The target is a DUF4367 domain-containing protein from Roseburia, possibly a single domain of it.

Target sequence: MQDIINMKLEEYIPLKIIFNKDEEAVEYISYSKDKTSSLEFTVGIKSKLIKRITLLLCKEYSETTNKLVVENFEDRKIILHSDDVECSVFKTILYSNGARIILSDKNSSKYIKMDKVYFGLSDTDDIIEICVCDMSVSELEHLKKELELQ

Starting minibinder sequence: NLTENERKAAEDEAIIQELSAEYAMYREKLDSGKLSKEEAKEAKDIIFDLTAQKFELRKRIEEYRQQ

Predicted starting complex, target first:
């Protein structure tokens, strides 16, 4: 099995994570706030599996020297049940080893791990946050650069 | 009107599908690597406008279904 996550460093794209590059037809699900922030899930139409995650823009961000750690999680694939989501909260926190993208003011009740990505979910499986761990220095520097250039 | 709200919801769903196709077109342009800095920013602005329109249509569909 070769489900290889690749963070792709693209100009104008703060963060792009690829779980699968197959030829399945896809649709897009956006978690967006105003016209200032958007996290996009690219989902296979037949499989309903997440193929890519793209952070297109995020106005609010901060940094910490702390390490991002998610200790309790289920190791399974996530299937999204909703269409586009209008977020009331949207911000990114840059950690020493990764990034946390907060999409809701609710607390996560559980986490699902897909490779280096942890999905924080509510009791009803609404996505609360995305935690991306084990990012390289170059990946973090690219994310910070693109967030600053907005 | 019993079927009128269903008709209005179906019409709005069709518009959402058109907006989603347009979104995909601009996402392909952005992914192509062929856009200038200014064109990429404009493509992102269009993507956000399309998403905002879809949000308003989703709210309207929900209103029709609650009647």
């Amino acid at each position: 099995m070769q489900d290889i996550i690749n963070m792709k460093l693209e100009e104008y794209i703060p963060l792009k994570i690829i779980f699968n590059k197959d030829e399945e037809a896809v649709e897009y699900i956006s978690y967006s706030k105003d016209k200032t922030s958007s996290l996009e899930f690219t989902v296979g139409i037949k499989s309903k599996l997440i193929k890519r995650i793209t952070l297109l823009l995020c106005k609010e961000y901060s940094e910490t020297t702390n390490k991002l750690v998610v200790e309790n999680f289920e190791d399974r694939k996530i299937i999204l049940h909703s269409d586009d989501v209008e977020c009331s909260v949207f911000k990114t926190i840059l950690y020493s080893n990764g990034a946390r993208i907060i999409l809701s003011d609710k607390n996560s009740s559980k986490y699902i791990k897909m490779d280096k990505v942890y999905f924080g979910l509510s009791d009803t499986d609404d996505i609360i946050e995305i935690c991306v761990c084990d990012m390289s220095v170059s990946e973090l520097e690219h994310l910070k650069k693109e967030l600053e250039l907005q | 009107n019993l079927t009128e709200n269903e008709r209005k919801a179906a019409e709005d769903e069709a518009i959402i599908q058109e907006l989603s196709a347009e979104y995909a077109m601009y996402r392909e342009k952005l992914d192509s690597g062929k856009l200038s800095k200014e064109e990429a920013k404009e493509a992102k602005d269009i993507i956000f406008d399309l998403t905002a329109q879809k949000f308003e249509l989703r709210k309207r569909i929900e209103e029709y279904r609650q009647q």

All structures and outcomes are computed rather than measured, with each variant judged by a model's score for the predicted interface.

The first variant carries the binder edit F48->I and is superior to the starting design by the score. F48 spreads across target residues K35, T36, S37, S38 and L57, while isoleucine keeps only K35, S38 and L57. A compact, branched hydrophobic group may fit this spot on helix 2 better than a broad ring. This variant becomes the incumbent.

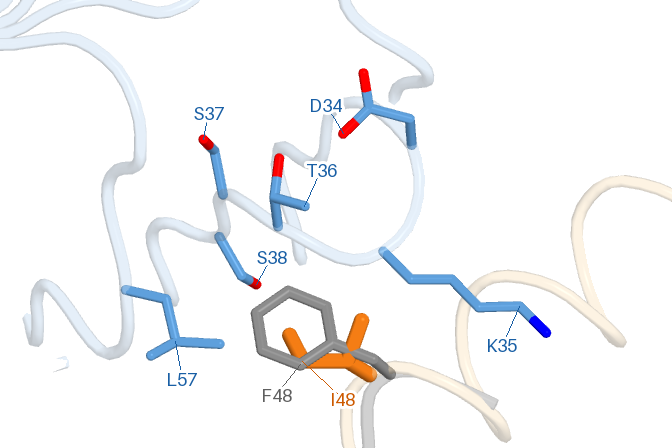
F48->I near target K35, S38 and L57, with the old side chain gray, the new one orange and target residues blue. In every panel, a dashed line is a polar contact in that particular model; only those that persist from model to model count as bonds in the text.

Combining K37->L with I48->Y gives a far inferior score. L37 loses the lysine's contact with target Y12, and Y48 leaves target S38 and L57 for D34 and K35. The tyrosine may be too large for the isoleucine's site, although either edit could be responsible.

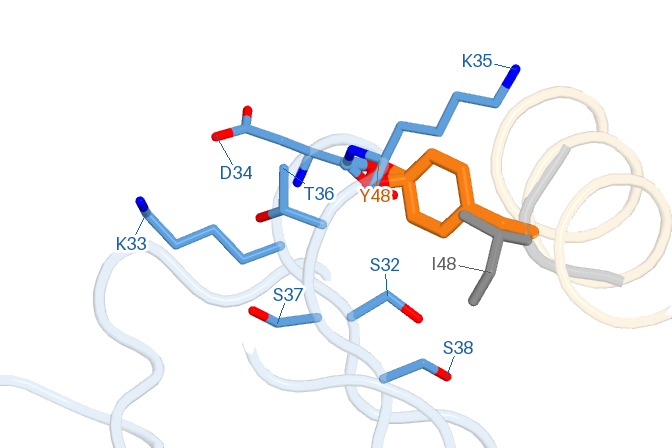
I48->Y with target residues S32 through S38.

With R27->D and K59->Y, the score is essentially unchanged. Binder position 27, on helix 1, trades a salt bridge with target E40 for one with R52, and an unfavorable approach to K16 for one to E40. Y59 replaces the lysine's salt bridge to target E86 with packing and a hydrogen bond. These exchanges may roughly balance, and the incumbent stays.

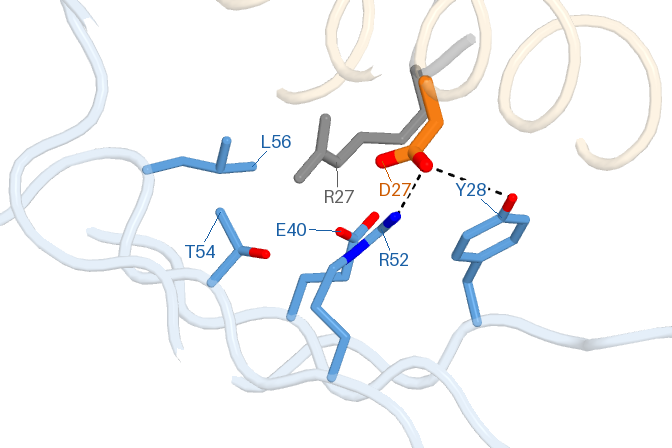
R27->D among target Y28, E40, R52, T54 and L56.

The pair I48->V and F55->Q is inferior to the incumbent. The shorter valine no longer reaches target S38. F55 covers target S32, D84, V85 and E86, whereas glutamine only grazes the last two. Both edits remove nonpolar surface, which plausibly accounts for the decline.

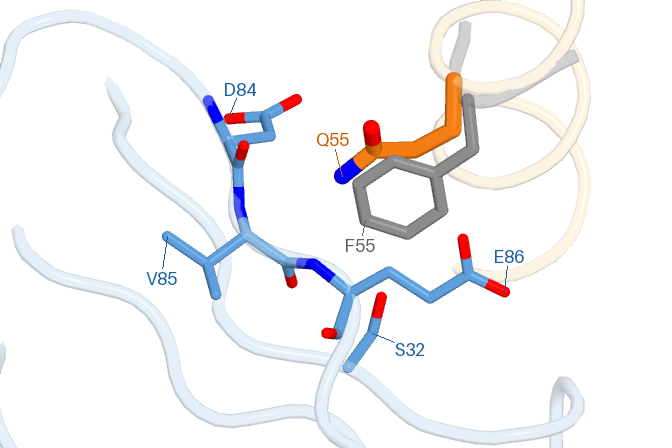
F55->Q beside target S32, D84, V85 and E86.

A variant with A24->K and A52->G also scores as inferior. Lysine meets target Y28 just as alanine does, gaining no partner, while glycine gives up most of the contact with target K35. Glycine also tends to destabilize helices, but its effect is not isolated here.

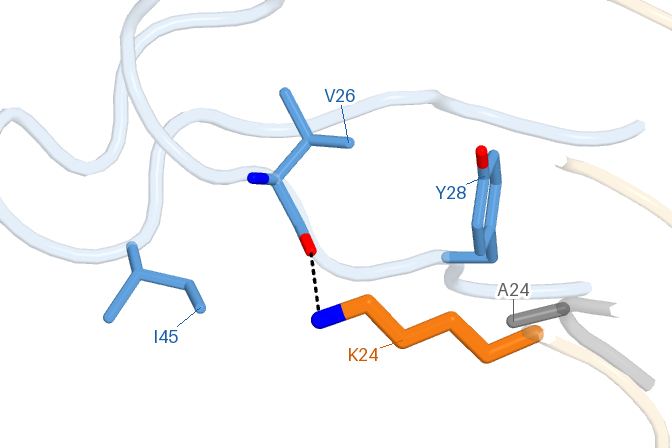
A24->K near target V26, Y28 and I45.

F55->Y together with K59->R is far inferior by the score. Y55 keeps the ring's contacts and adds hydrogen bonds to the target backbone at S32 and V85, but R59 fails to keep the salt bridge with target E86. Preserving a charge need not preserve its pairing, and burying the new hydroxyl may carry its own cost.

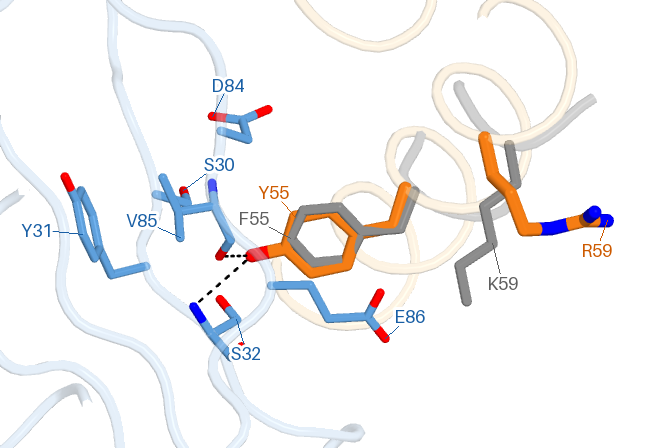
F55->Y and K59->R with target S32, D84, V85 and E86.

When F55->Y is paired with K59->M, the result is inferior. Y55 now touches only target E86, and the uncharged M59 finds no lasting partner. Both Y55 variants lose the link from binder position 59 to E86, so the tyrosine cannot be blamed alone.

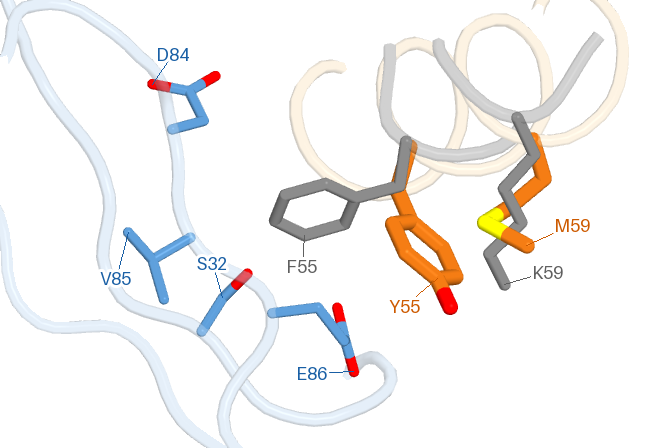
F55->Y and K59->M near target S32, D84, V85 and E86.

The single edit R58->E yields an inferior score. In the incumbent, R58 only brushes target D83, and glutamate makes no persistent contact. Placing a negative charge near the target's acidic loop of D83, D84 and E86 is a likely cause.

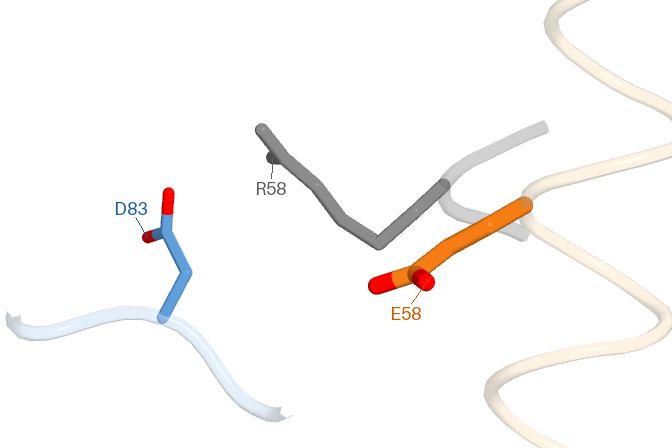
R58->E with target D83.

Y23->E with E28->I proves inferior. Binder Y23 lies against target Y28 and E40 and hydrogen-bonds to S30 and E40; glutamate loses all of this and may be repelled by E40. Binder I28 adds only a faint contact with target Y28. Loss of the tyrosine is the likelier explanation, though the edits are not separated.

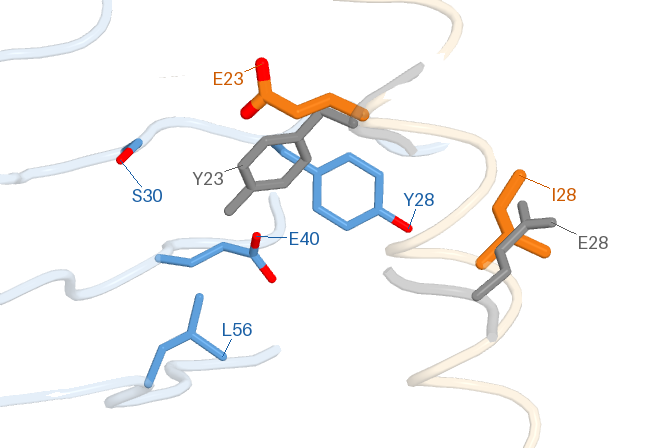
Y23->E and E28->I near target Y28, S30, E40 and L56.

The variant bearing R27->A and A52->F is superior by the score. Where A52 touches only target K35, phenylalanine reaches S32, K33, D34, K35 and E86. A27 stays against target Y28, giving up the arginine's bonds to E40 and T54 but also its proximity to the positive K16. Binder I47 gains contact with target L56. Broader packing and reduced repulsion may both contribute, and both edits pass into the new incumbent.

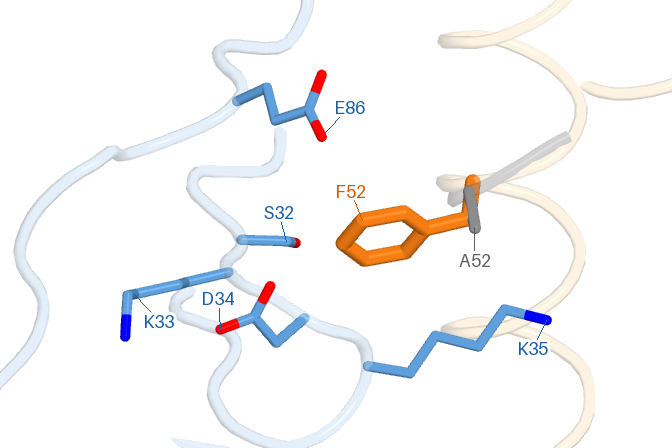
A52->F among target S32, K33, D34, K35 and E86.

Introducing A24->K and L30->F makes the design inferior. F30 sits more firmly against target I13 and L56 than leucine does, and K24 still meets target Y28, but binder I47 loses L56. The ring may compete for that surface, or the lysine, shared with an earlier inferior variant, may be the liability.

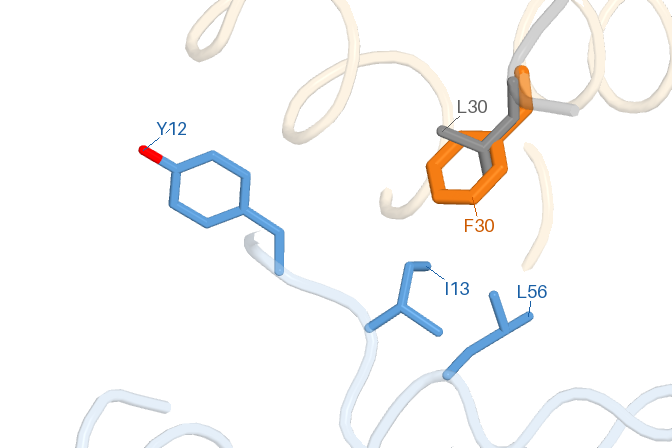
L30->F beside target Y12, I13 and L56.

I47->M and Q66->S together give a superior score. Methionine keeps the contact with target L56, and binder L30 settles against target I13. Position 66, near the binder's C-terminus, is off the interface with either residue. The flexible methionine may adapt better to L56, but neither edit is tested alone. Both are carried forward.

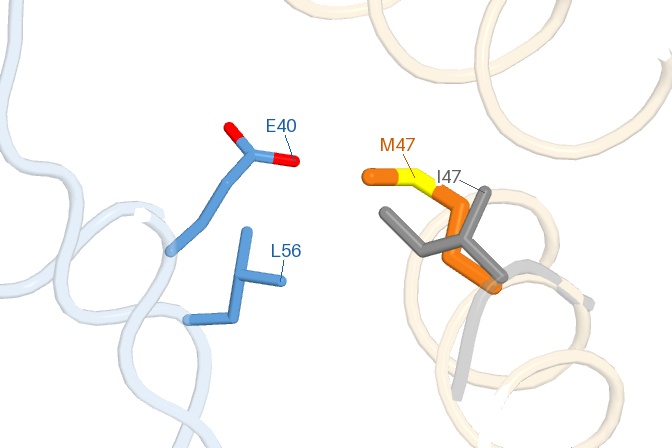
I47->M near target E40 and L56.

The score is about level after T3->S and F55->I. Binder position 3 lies away from the target. I55 retains target D84 and E86 but loses V85, while binder T51 gains contact with target S30 and binder R58 pairs with D84. An aliphatic side chain thus appears able to stand in for the ring. The incumbent is retained.

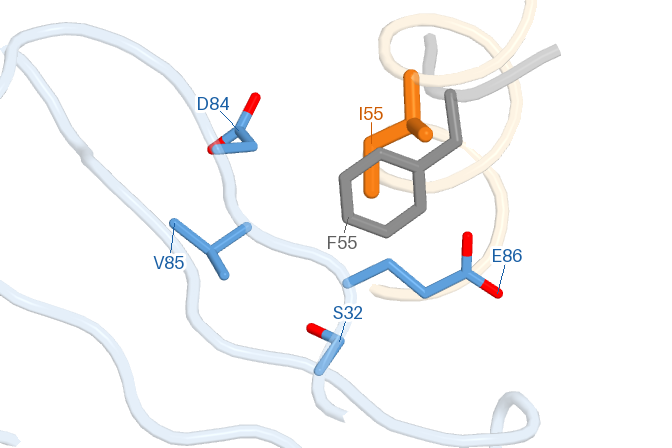
F55->I with target S32, D84, V85 and E86.

T3->S with E4->P leaves the score much the same. Neither position engages the target before or after, and proline is probably tolerated because it falls in the first turn of helix 1.

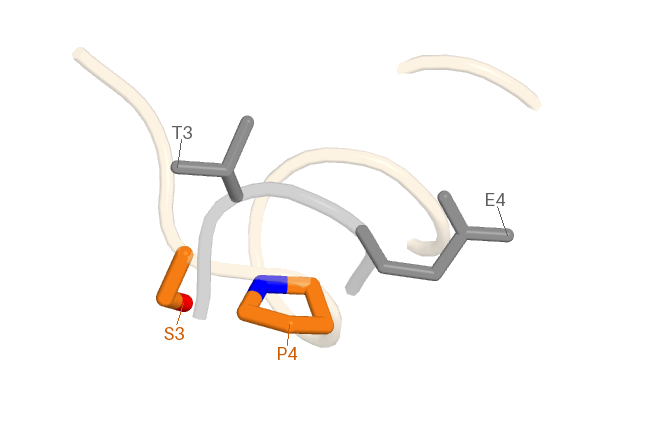
T3->S and E4->P, with no target residue close enough to draw.

A variant with D12->N and M25->Y is comparable to the incumbent. Both binder positions are on helix 1 and lack stable contact with the target, so neither removing a charge nor adding a ring has an evident partner to affect.

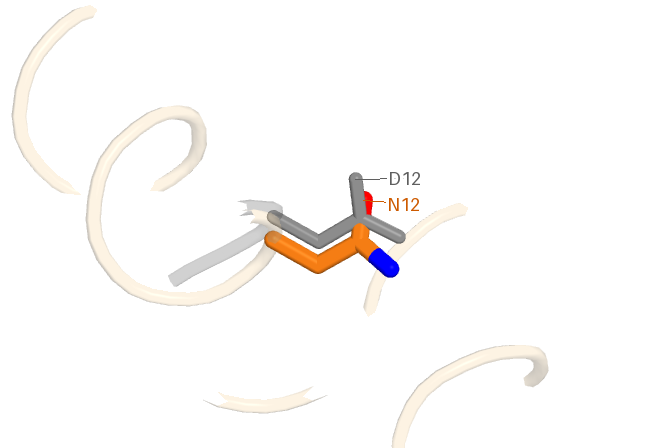
D12->N, with no target residue near enough to show.

N1->H makes no appreciable difference to the score. The binder's N-terminal residue stays clear of the interface as either asparagine or histidine.

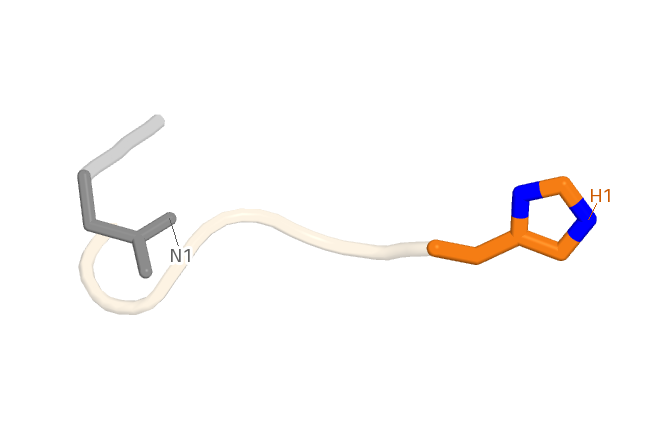
N1->H, with the old binder laid onto the new pose and no target residue within drawing range.

Pairing E4->P with F55->I again scores on a par with the incumbent. P4 is away from the target, and I55 once more loses target V85 as binder T51 and R58 pick up S30 and D84. Binder D31 loses its salt bridge to target R52 and approaches the like-charged E10, with no clear net cost.

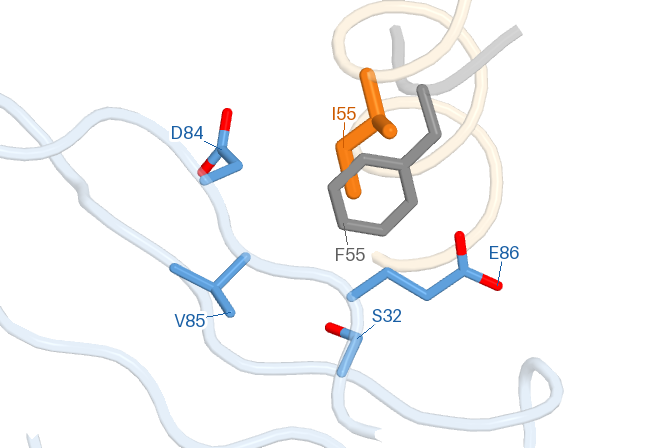
F55->I beside target S32, D84, V85 and E86.

On its own, A24->L is inferior by the score. Leucine and alanine both rest against target Y28, so the contacts do not explain the drop. Since both K24 variants are also inferior, a reasonable inference is that this position has little room.

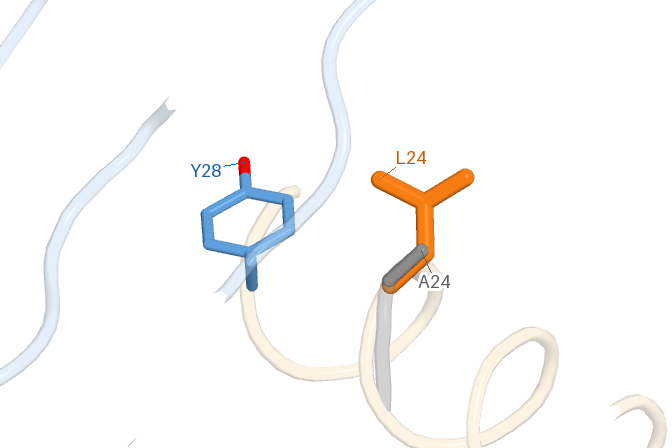
A24->L with target Y28.

M25->Y combined with E62->A has a neutral effect on the score. Neither binder position holds a contact with the target in either form, and the incumbent stands.

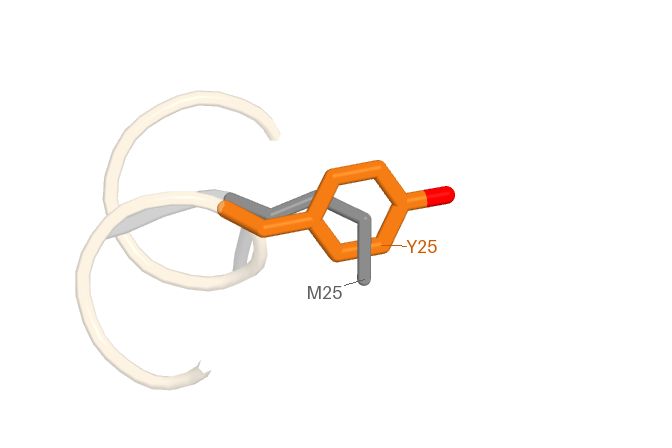
M25->Y, with no target residue close enough to draw.

The best design overall carries R27->A, I47->M, F48->I, A52->F and Q66->S. It is far superior to the starting design by the score, and its interface is predicted with confidence.

Final sequence: NLTENERKAAEDEAIIQELSAEYAMYAEKLDSGKLSKEEAKEAKDIMIDLTFQKFELRKRIEEYRSQ

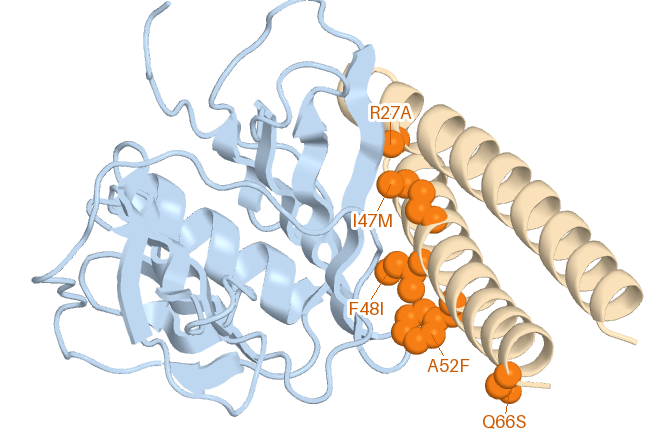
The final complex, with the target pale blue, the binder pale orange and side chains that differ from the start as orange spheres.

The predictions favor a binder that lays well-fitted nonpolar side chains along the target's strands and loops, with complementary charges around them. On binder helix 2, these are a compact isoleucine at 48 against target K35, S38 and L57, a methionine at 47 against L56, and a phenylalanine at 52 spanning S32 to K35 and E86. Position 55 suits phenylalanine or isoleucine against the target's D84 to E86 loop. On helix 1, the favored pattern is Y23 hydrogen-bonded to target S30 and E40, small alanines at 24 and 27 against target Y28, and L30 against target I13.

Binder K54, R58 and K59 meet the target's acidic D84, D83 and E86, respectively. Binder D31 pairs with target K16 and R52, and binder D49 with target K35. Binder K37 and A40 contact target Y12, while K44 hydrogen-bonds to the target backbone at Y12 and L56. Of these, only positions 37, 58 and 59 are probed by edits.

The clearest things to avoid are a negative charge at binder position 58 and added bulk at 24. Evidence from paired edits also argues against losing Y23, placing glutamine or tyrosine at 55, changing I48 to valine or tyrosine, using glycine at 52, or breaking the contact between position 59 and target E86. Variants that change only positions away from the interface leave predicted binding about the same.